# Self-Test: Reading Substitutions in a Minibinder Against a VOC Domain-Containing Protein

The target is a VOC domain-containing protein from Actinoplanes.

Target sequence: MTVRGLRRIIVSVAELDPALHLYRDALGFVEQYRAGDVVMLQVPDGDLQLLLHQRPPTPGMAGVAAALLVDDVDAMTAAAERAGAIIAAPPADQPWGERQSVLTDPDGHVLCLVSPANG

Starting binder sequence: MSDDDNKIIELTKDVKFKDLDGDKQEFTTKVKVKGSSPEKLALGAMELQSDLIDEVARIQERKRRKRLERLKR

This is the structural model for those sequences.
């Protein structure tokens, strides 16, 4: 049972246009979808996603969260809790086709664990 | 018929968890989605989860800061 890699970075931004100028126009992330105050971006040659969410940035490092790809969200969430993580949202299937949990490490940093919902 | 494309759908998620200090925290996140295409609903759900993540982060950061202040004494 191991982490497979980084699936997504979630970034709170104050305004989408300046963020898109950096991430899409300069760095080359490819815009996939928009809805409301979110824009989903993806690397051009892989599966890594960057989700930009327009809202006031959280002070400090809290405005960025990682989603880690795992094979079994339920088993890994239980293991993380035994290792000291706080489970903020237990494993659940999500409308975008993933199973996800939300946890914090012992210092309060937010992490998500994700897998394909039918995988 | 594009009436479904103009509808506003409200997505909600109730969250309950114990924070770093063991205190019970409860909040609800909500987003409004225009239309019902699978892509728009999925992005709206991701916005909802991003709101959840941010509020959990804000709660835990406040508690972490208070914990550090107590340790300096």
């Amino acid at each position: 049972m191991t982490v497979r890699g980084l699936r997504r970075i979630i970034v709170s931004v104050a305004e989408l246009d300046p963020a898109l100028h950096l991430y899409r126009d300069a760095l080359g992330f490819v815009e996939q979808y928009r809805a409301g105050d979110v824009v989903m971006l993806q690397v051009p040659d892989g599966d890594l996603q960057l989700l930009l969410h327009q809202r006031p940035p959280t002070p400090g490092m809290a405005g960025v969260a990682a989603a880690l790809l795992v094979d079994d969200v339920d088993a890994m969430t239980a293991a993380a809790e035994r290792a000291g993580a706080i489970i903020a949202a237990p494993p659940a299937d999500q409308p975008w086709g993933e199973r996800q949990s939300v946890l914090t490490d012992p210092d309060g940093h937010v992490l998500c664990l994700v897998s394909p919902a039918n995988g | 018929m594009s009436d479904d494309d103009n509808k506003i759908i409200e997505l909600t998620k109730d969250v309950k968890f114990k924070d770093l200090d063991g205190d019970k925290q409860e909040f609800t996140t909500k987003v409004k989605v225009k239309g019902s295409s699978p892509e728009k609903l999925a992005l709206g759900a991701m916005e909802l989860q991003s709101d959840l993540i941010d509020e959990v982060a804000r709660i835990q950061e406040r508690k972490r800061r208070k914990r550090l202040e107590r340790l300096k004494r």

Every structure and every verdict on binding below is computed from predicted complexes; none is measured.

## A to L at position 57

Q: The starting design is the first incumbent. Its A57, on helix 1, rests against the target's A62. What happens when this small side chain becomes leucine?

A: The mutant is predicted to be deleterious, so the incumbent keeps A57. The model finds no reliable placement for the altered complex, so no new contacts can be read. Leucine is much bulkier than alanine, and there may be too little room for it beside A62.

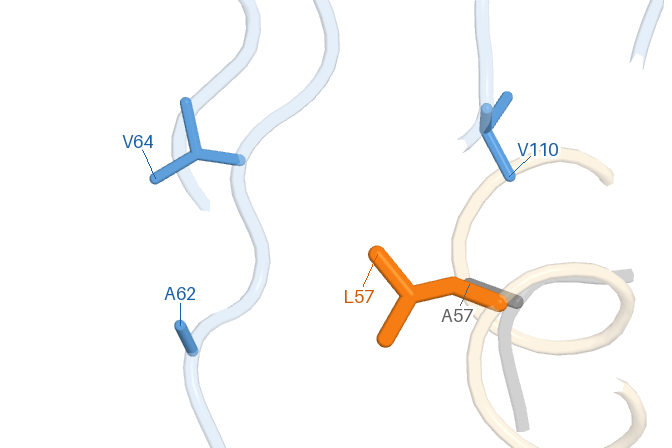
Close-up of A to L at position 57, with the old side chain gray, the new one orange and the target's A62, V64 and V110 blue. The close-ups each come from a single predicted structure, whose polar contacts are dashed; the discussion ignores those that don't recur across predictions.

## L to A at position 20, with R to V at position 64

Q: The binder's L20, in a loop, lies against the target's I86, P106, D107 and G108. R64, on helix 1, rests on D107 and its side chain hydrogen-bonds to that residue's backbone. What do two smaller, uncharged residues do here?

A: The calculation calls the pair neutral, and the incumbent stands. A20 only grazes I86, while V64 still rests on D107 without the hydrogen bond. Elsewhere, the binder's F17 gains contact with I86. That new nonpolar contact may offset part of what is lost.

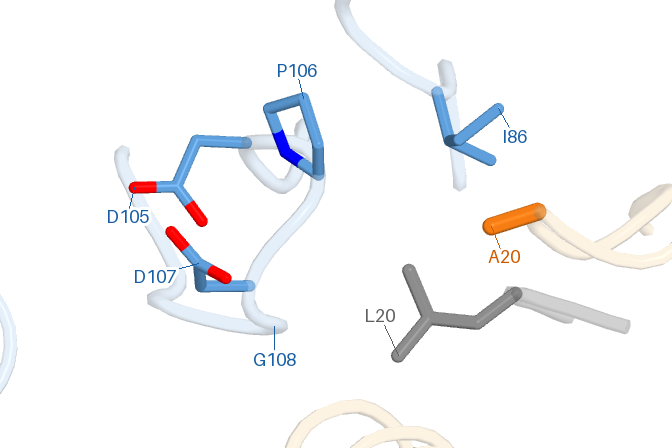
Close-up of L to A at position 20, with the target's I86, D105, P106, D107 and G108.

## S to E at position 50, V to I at position 56 and A to E at position 57

Q: All three residues are on helix 1. S50 hydrogen-bonds to the target's H53 and R55, and its backbone also bonds to R55. V56 sits against A88 and V110, and A57 against A62. How does the triple mutant fare?

A: It scores below the incumbent and is set aside. The predicted complex has no dependable pose, so the fate of each contact is unknown. All three side chains grow, and crowding is a plausible cause, but nothing here separates their effects.

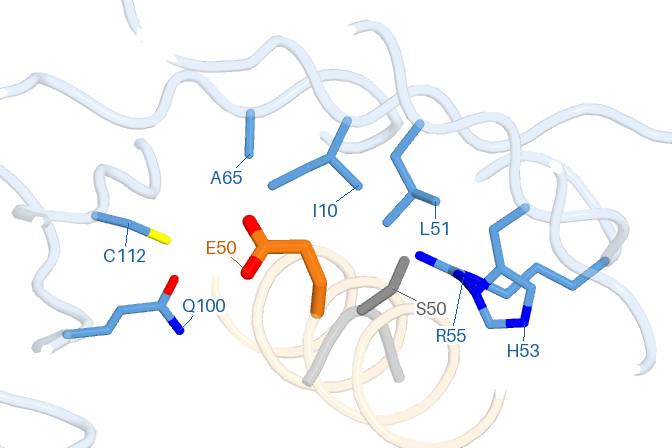
Close-up of S to E at position 50, the variant laid onto the earlier design's pose, with the target's I10, L51, H53, R55, A65, Q100 and C112.

## A to L at position 45

Q: A45, on helix 1, touches the target's P95 and W96. Both neighbors are largely nonpolar. Does a larger nonpolar side chain suit them?

A: This substitution is expected to reduce affinity, and A45 stays. The model cannot place the mutant with confidence. Leucine matches its neighbors in polarity but not necessarily in size, so the likelier problem is bulk.

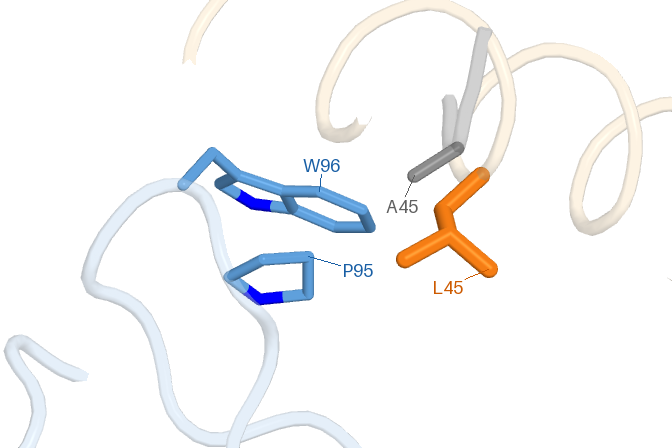
Close-up of A to L at position 45, with the target's P95 and W96.

## A to I at position 57, with R to L at position 67

Q: A57 rests against the target's A62, and R67, farther along helix 1, makes only slight contact with P106. What follows when both become larger or greasier aliphatic residues?

A: The double mutant is disfavored by the calculation, and neither change is kept. Again there is no trustworthy pose to read. Isoleucine, like leucine, is far bulkier than alanine, which may matter at position 57, though the change at 67 could share the blame.

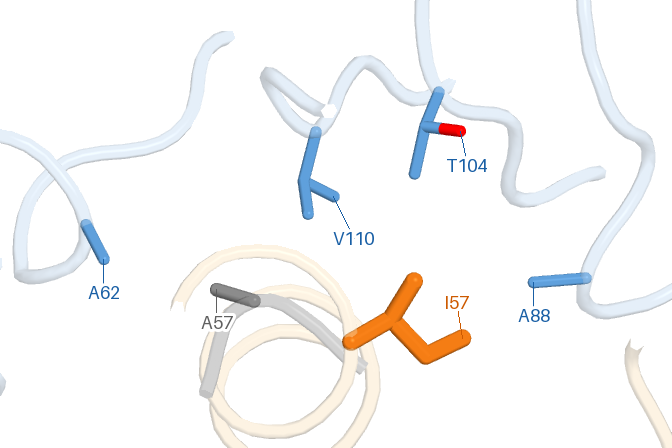
Close-up of A to I at position 57, the variant laid onto the earlier design's pose, with the target's A62, A88, T104 and V110.

## D to S at position 54

Q: D54, on helix 1, forms a salt bridge with the target's R55, lies against it, and hydrogen-bonds to T58. What is the cost of replacing it with a short, neutral side chain?

A: None that the prediction can see: the mutant ranks about level with the incumbent, which is retained. S54 has only light contact with R55, and the binder's E47 loses its hydrogen bond to H53. The binder's D51 also pairs with R55, which may cushion the loss of charge.

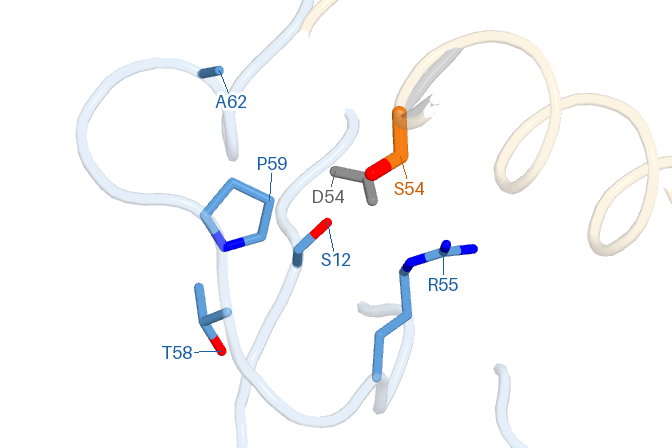
Close-up of D to S at position 54, with the target's S12, R55, T58, P59 and A62.

## F to L at position 17

Q: F17, on strand 1 of the binder, rests against the target's A88. Is the aromatic ring needed, or will an aliphatic side chain do?

A: The change is predicted to be neutral, so F17 remains. L17 still covers A88, although the binder's E47 loses its hydrogen bond to H53 and R64 its contact with D107. Leucine probably serves because it remains nonpolar.

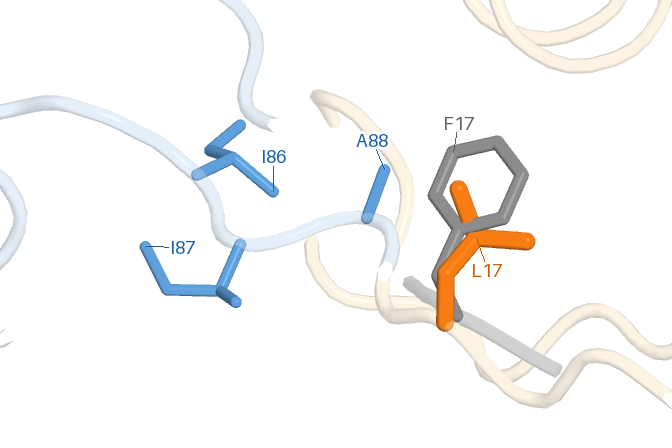
Close-up of F to L at position 17, with the target's I86, I87 and A88.

## F to H at position 17

Q: At the same position, F17 against the target's A88, what does a ring with polar nitrogens do?

A: Here the score falls below the incumbent's, and F17 is kept. No reliable pose emerges. Histidine is aromatic but more polar than phenylalanine, a likely mismatch for nonpolar A88; with the leucine result, this suggests that greasiness counts for more than having a ring.

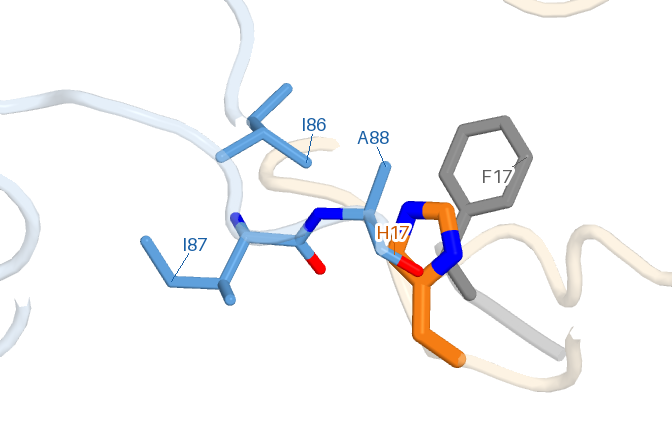
Close-up of F to H at position 17, the variant laid onto the earlier design's pose, with the target's I86, I87 and A88.

## E to G at position 47

Q: E47, on helix 1, touches the target's V38 and H53 and hydrogen-bonds to H53, but its negative charge lies close to that of D37. What happens when the side chain is removed?

A: The outcome is neutral by prediction, and the incumbent is unchanged. G47 keeps only faint contact with V38 and H53. Losing useful contacts while also removing a like-charge clash with D37 could roughly balance out.

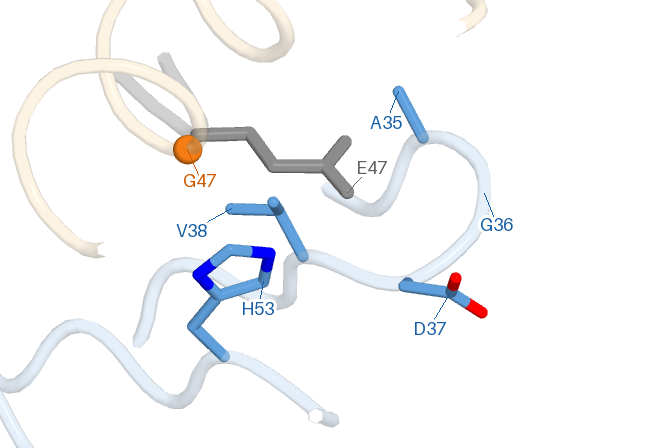
Close-up of E to G at position 47, with the target's A35, G36, D37, V38 and H53.

## R to H at position 58

Q: R58, on helix 1, lies against the target's T58. Can histidine take over?

A: It can, as far as the model shows: the mutant scores about the same, and R58 stays in the incumbent. H58 keeps the contact with T58 and adds a hydrogen bond to it, while the binder's E47 loses its bond to H53. One polar bond gained for one lost may explain the tie.

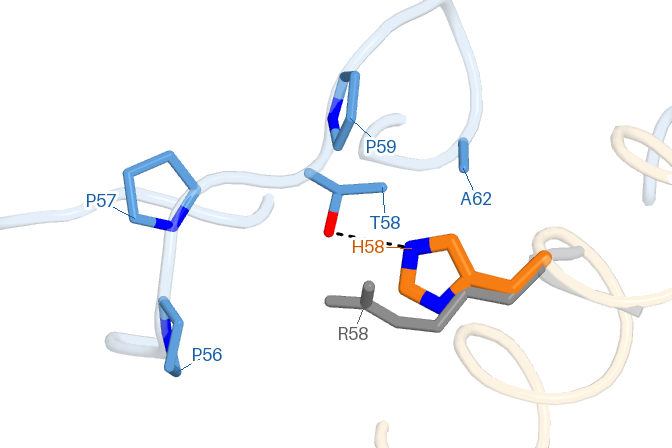
Close-up of R to H at position 58, with the target's P56, P57, T58, P59 and A62.

## K to Y at position 16, with L to T at position 20

Q: K16, on strand 1, only grazes the target's A88. L20 lies against I86, P106, D107 and G108. What do a tyrosine and a threonine do in their places?

A: Together they are predicted to be deleterious, and both are dropped. The pose is too uncertain to show new contacts. Threonine is smaller and more polar than leucine, which may weaken the cover over I86 and P106, but the tyrosine cannot be ruled out as the cause.

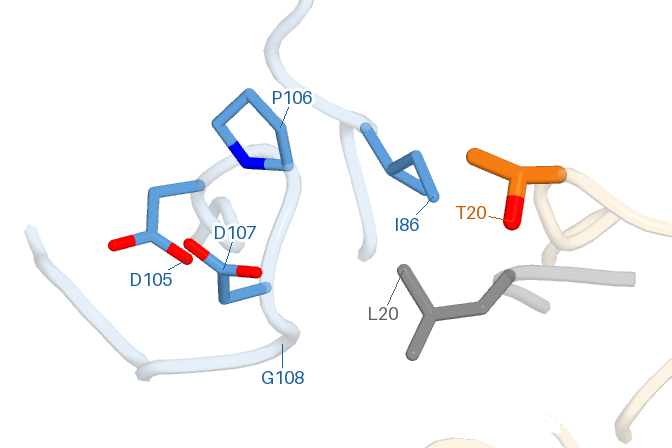
Close-up of L to T at position 20, the variant laid onto the earlier design's pose, with the target's I86, D105, P106, D107 and G108.

## K to E at position 16, E to A at position 47 and R to M at position 67

Q: K16 and R67 make only marginal contact, with the target's A88 and P106 respectively. E47 touches V38 and H53, hydrogen-bonds to H53 and sits near the like-charged D37. What does changing all three do?

A: The triple mutant is expected to reduce affinity, so none of it carries forward. The complex again lacks a dependable pose. Two positive charges leave the binder, which may matter, but the three effects cannot be told apart.

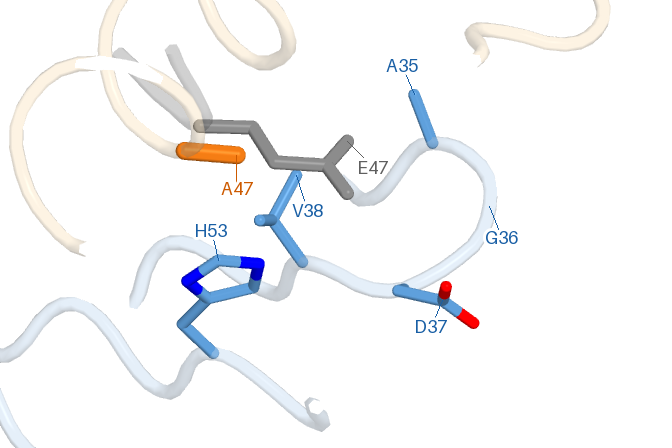
Close-up of E to A at position 47, with the target's A35, G36, D37, V38 and H53.

## A to G at position 45

Q: A45 rests against the target's P95 and W96. What happens when even its methyl group is removed?

A: The substitution is predicted to be beneficial, and the design with G45 becomes the incumbent. G45 itself makes only light contact with P95 and W96. Nearby, the binder's Q49 gains contact with Q94 and a hydrogen bond to Q100. There are costs: E47 loses its bond to H53, S50 loses its bonds to R55, and the binder's R58 now lies near the like-charged R55. Relief of crowding beside W96 is a reasonable inference, consistent with the poor result for leucine.

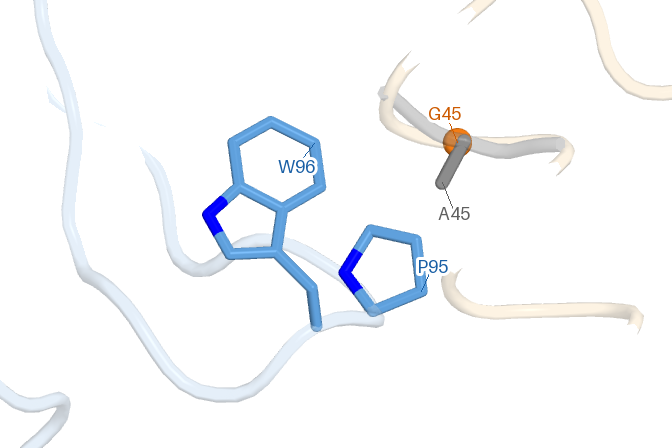
Close-up of A to G at position 45, with the target's P95 and W96.

## L to Y at position 43, D to N at position 54 and E to D at position 61

Q: In the new incumbent, L43 lies against the target's Y33, R34 and A35. D54 hydrogen-bonds to S12 and both touches and salt-bridges R55. E61 just reaches A62. All three are on helix 1. What does the combination do?

A: It scores above the incumbent and replaces it, so all three changes carry forward. Y43 rests on Y33 and A35, N54 keeps its bond to S12 and its contact with R55 without the salt bridge, and D61 lies more fully against A62. The binder's M46 also gains R8 and L51, and S50 regains its backbone bond to R55. An aromatic residue beside Y33 may help, but no single change can claim the gain.

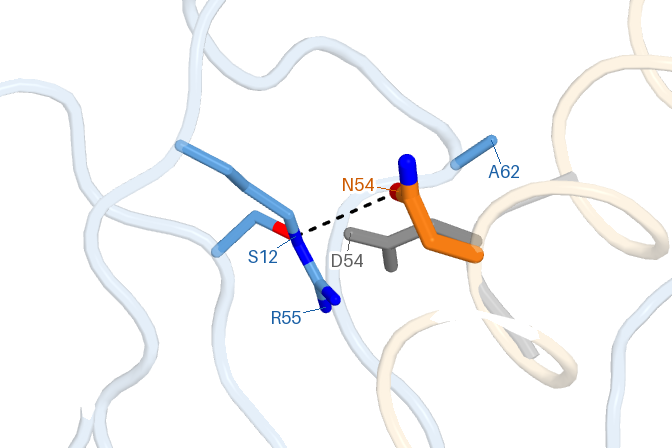
Close-up of D to N at position 54, with the target's S12, R55 and A62.

## A to L at position 42, G to S at position 45 and R to Q at position 67

Q: A42 rests against the target's W96, G45 lightly meets P95 and W96, and R67 skims P106. What comes of two larger side chains near W96 and a neutral one at position 67?

A: The calculation disfavors this mutant, and the incumbent holds. L42 still covers W96 and S45 touches P95 and W96 more fully, yet Q67 has no lasting contact. L20 gains I86 and E39 gains Y33, while Y43 loses A35, M46 loses L51 and L52 loses A89. Extra bulk near W96 may cost contacts elsewhere, but the changes are not separated.

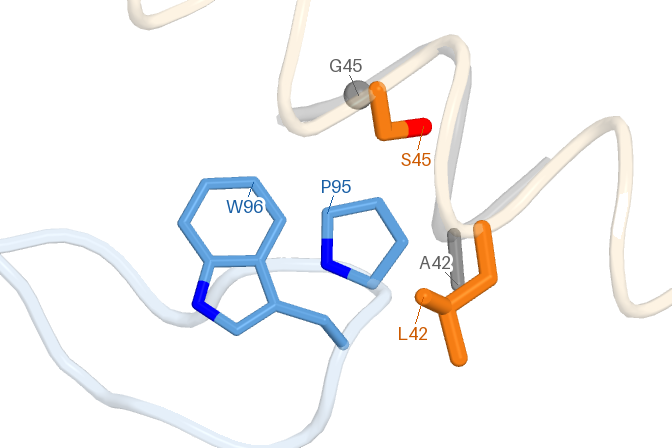
Close-up of G to S at position 45 and A to L at position 42, with the target's P95 and W96.

## E to R at position 55

Q: The binder's E55, on helix 1, has no lasting contact with the target. Does reversing its charge matter?

A: By prediction it does: the substitution is favored, and the binder's R55 joins the incumbent. Yet the new arginine has no steady target contact either, so the contacts do not explain the improvement.

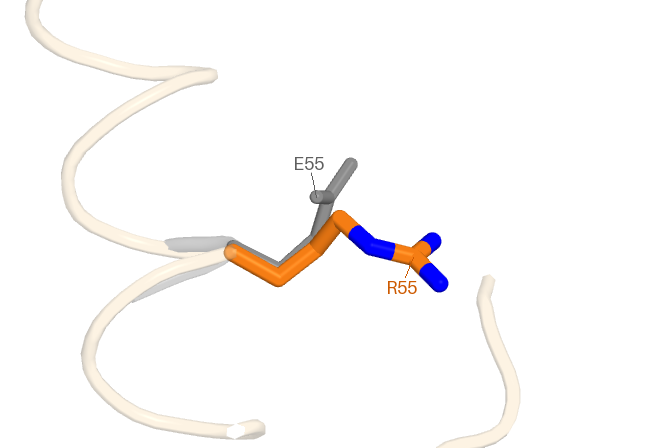
Close-up of E to R at position 55, where no target residue is close enough to be drawn.

## Q to S at position 49, with A to G at position 57

Q: Q49 touches the target's Q94 and W96 and hydrogen-bonds to Q100. A57 rests against A62. Both are on helix 1. What happens when both side chains shrink?

A: The pair is expected to enhance affinity, and both changes enter the incumbent. S49 keeps its contact with W96 and its bond to Q100, while G57 only brushes A62 and V110, and D61 loses A62. Smaller side chains may fit this close surface better, though the credit cannot be divided.

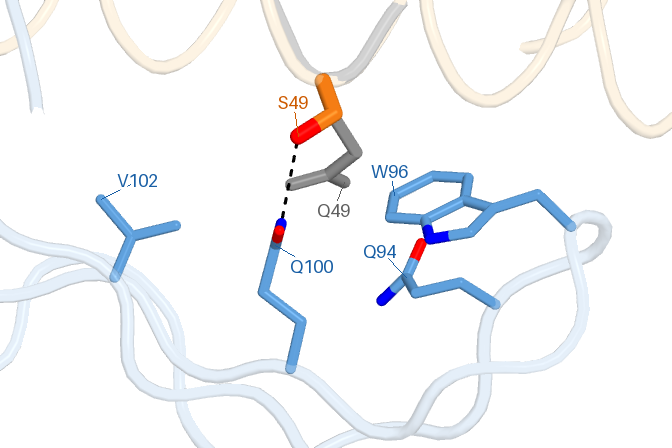
Close-up of Q to S at position 49, with the target's Q94, W96, Q100 and V102.

## L to A at position 20, M to F at position 46 and R to Q at position 58

Q: L20 lies against the target's D107 and G108. M46, on helix 1, touches R8, M40, L51 and W96. R58 rests on T58. What does this triple mutant do?

A: It scores far below the incumbent, a large drop, and is rejected. A20 hardly reaches I86, but F46 keeps all four of M46's neighbors and Q58 keeps T58. F17 gains I86, E39 gains Y33 and Y43 gains M40; Y43 loses A35, D51 its bond to H53, and N54 its bond to S12. Lost polar bonds may contribute, but they hardly account for so large a fall, and the culprit is not isolated.

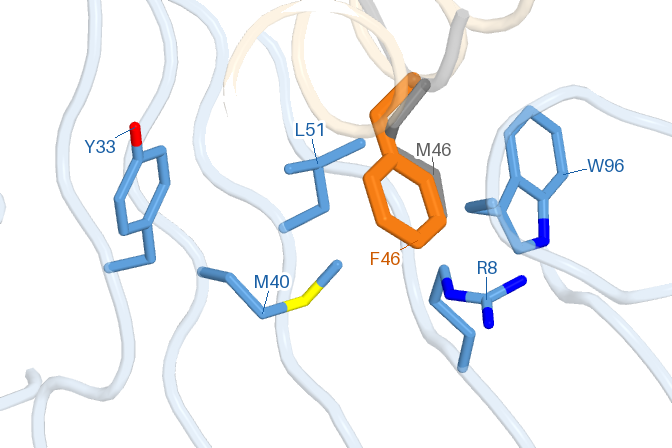
Close-up of M to F at position 46, with the target's R8, Y33, M40, L51 and W96.

## The best design

The overall best is the incumbent after Q to S at position 49 and A to G at position 57. It also carries Y43, G45, N54, R55 and D61, and it is predicted to be far better than the start.

Final binder sequence: MSDDDNKIIELTKDVKFKDLDGDKQEFTTKVKVKGSSPEKLAYGGMELSSDLINRVGRIQDRKRRKRLERLKR

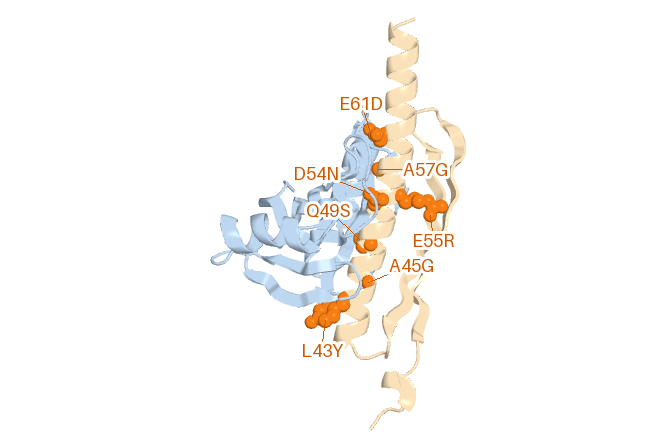
The whole final complex, with the target pale blue, the binder pale orange and the side chains that differ from the start shown as orange spheres.

## What this target wants from a binder

Helix 1 of the binder carries most of the interface. The predictions favor nonpolar side chains at L52, I53 and V56, which meet the target's V102, V110, C112 and A88. F17 also covers A88; leucine matches it there, while histidine does worse. M46 reaches R8, M40, L51 and W96, and its only replacement, phenylalanine, appeared in a mutant that failed badly in company.

Close to the target, small is favored. At position 45, glycine beats alanine and leucine does worse; serine also fell short, but alongside other changes. At position 57, leucine is disfavored on its own, and isoleucine and glutamate failed in combinations. Glycine there belongs to a favored pair, as does serine at position 49, which still bonds to Q100.

Around the target's H53 and R55, polar partners fit: S50 bonds to both, and D51 pairs its negative charge with R55. Position 54 tolerates the loss of its own charge, with serine neutral and asparagine part of a favored trio. Tyrosine at 43, beside Y33, comes from that same trio. Q60 adds a bond to T104.

What to avoid, on these predictions, is bulk at positions 45 and 57 and a polar ring at position 17. Changes at positions 16 and 67 appeared only in disfavored combinations, so they call for caution rather than a rule. The gain from arginine at position 55 is a reminder that a residue without steady target contact can still shift the prediction for reasons the contacts do not show.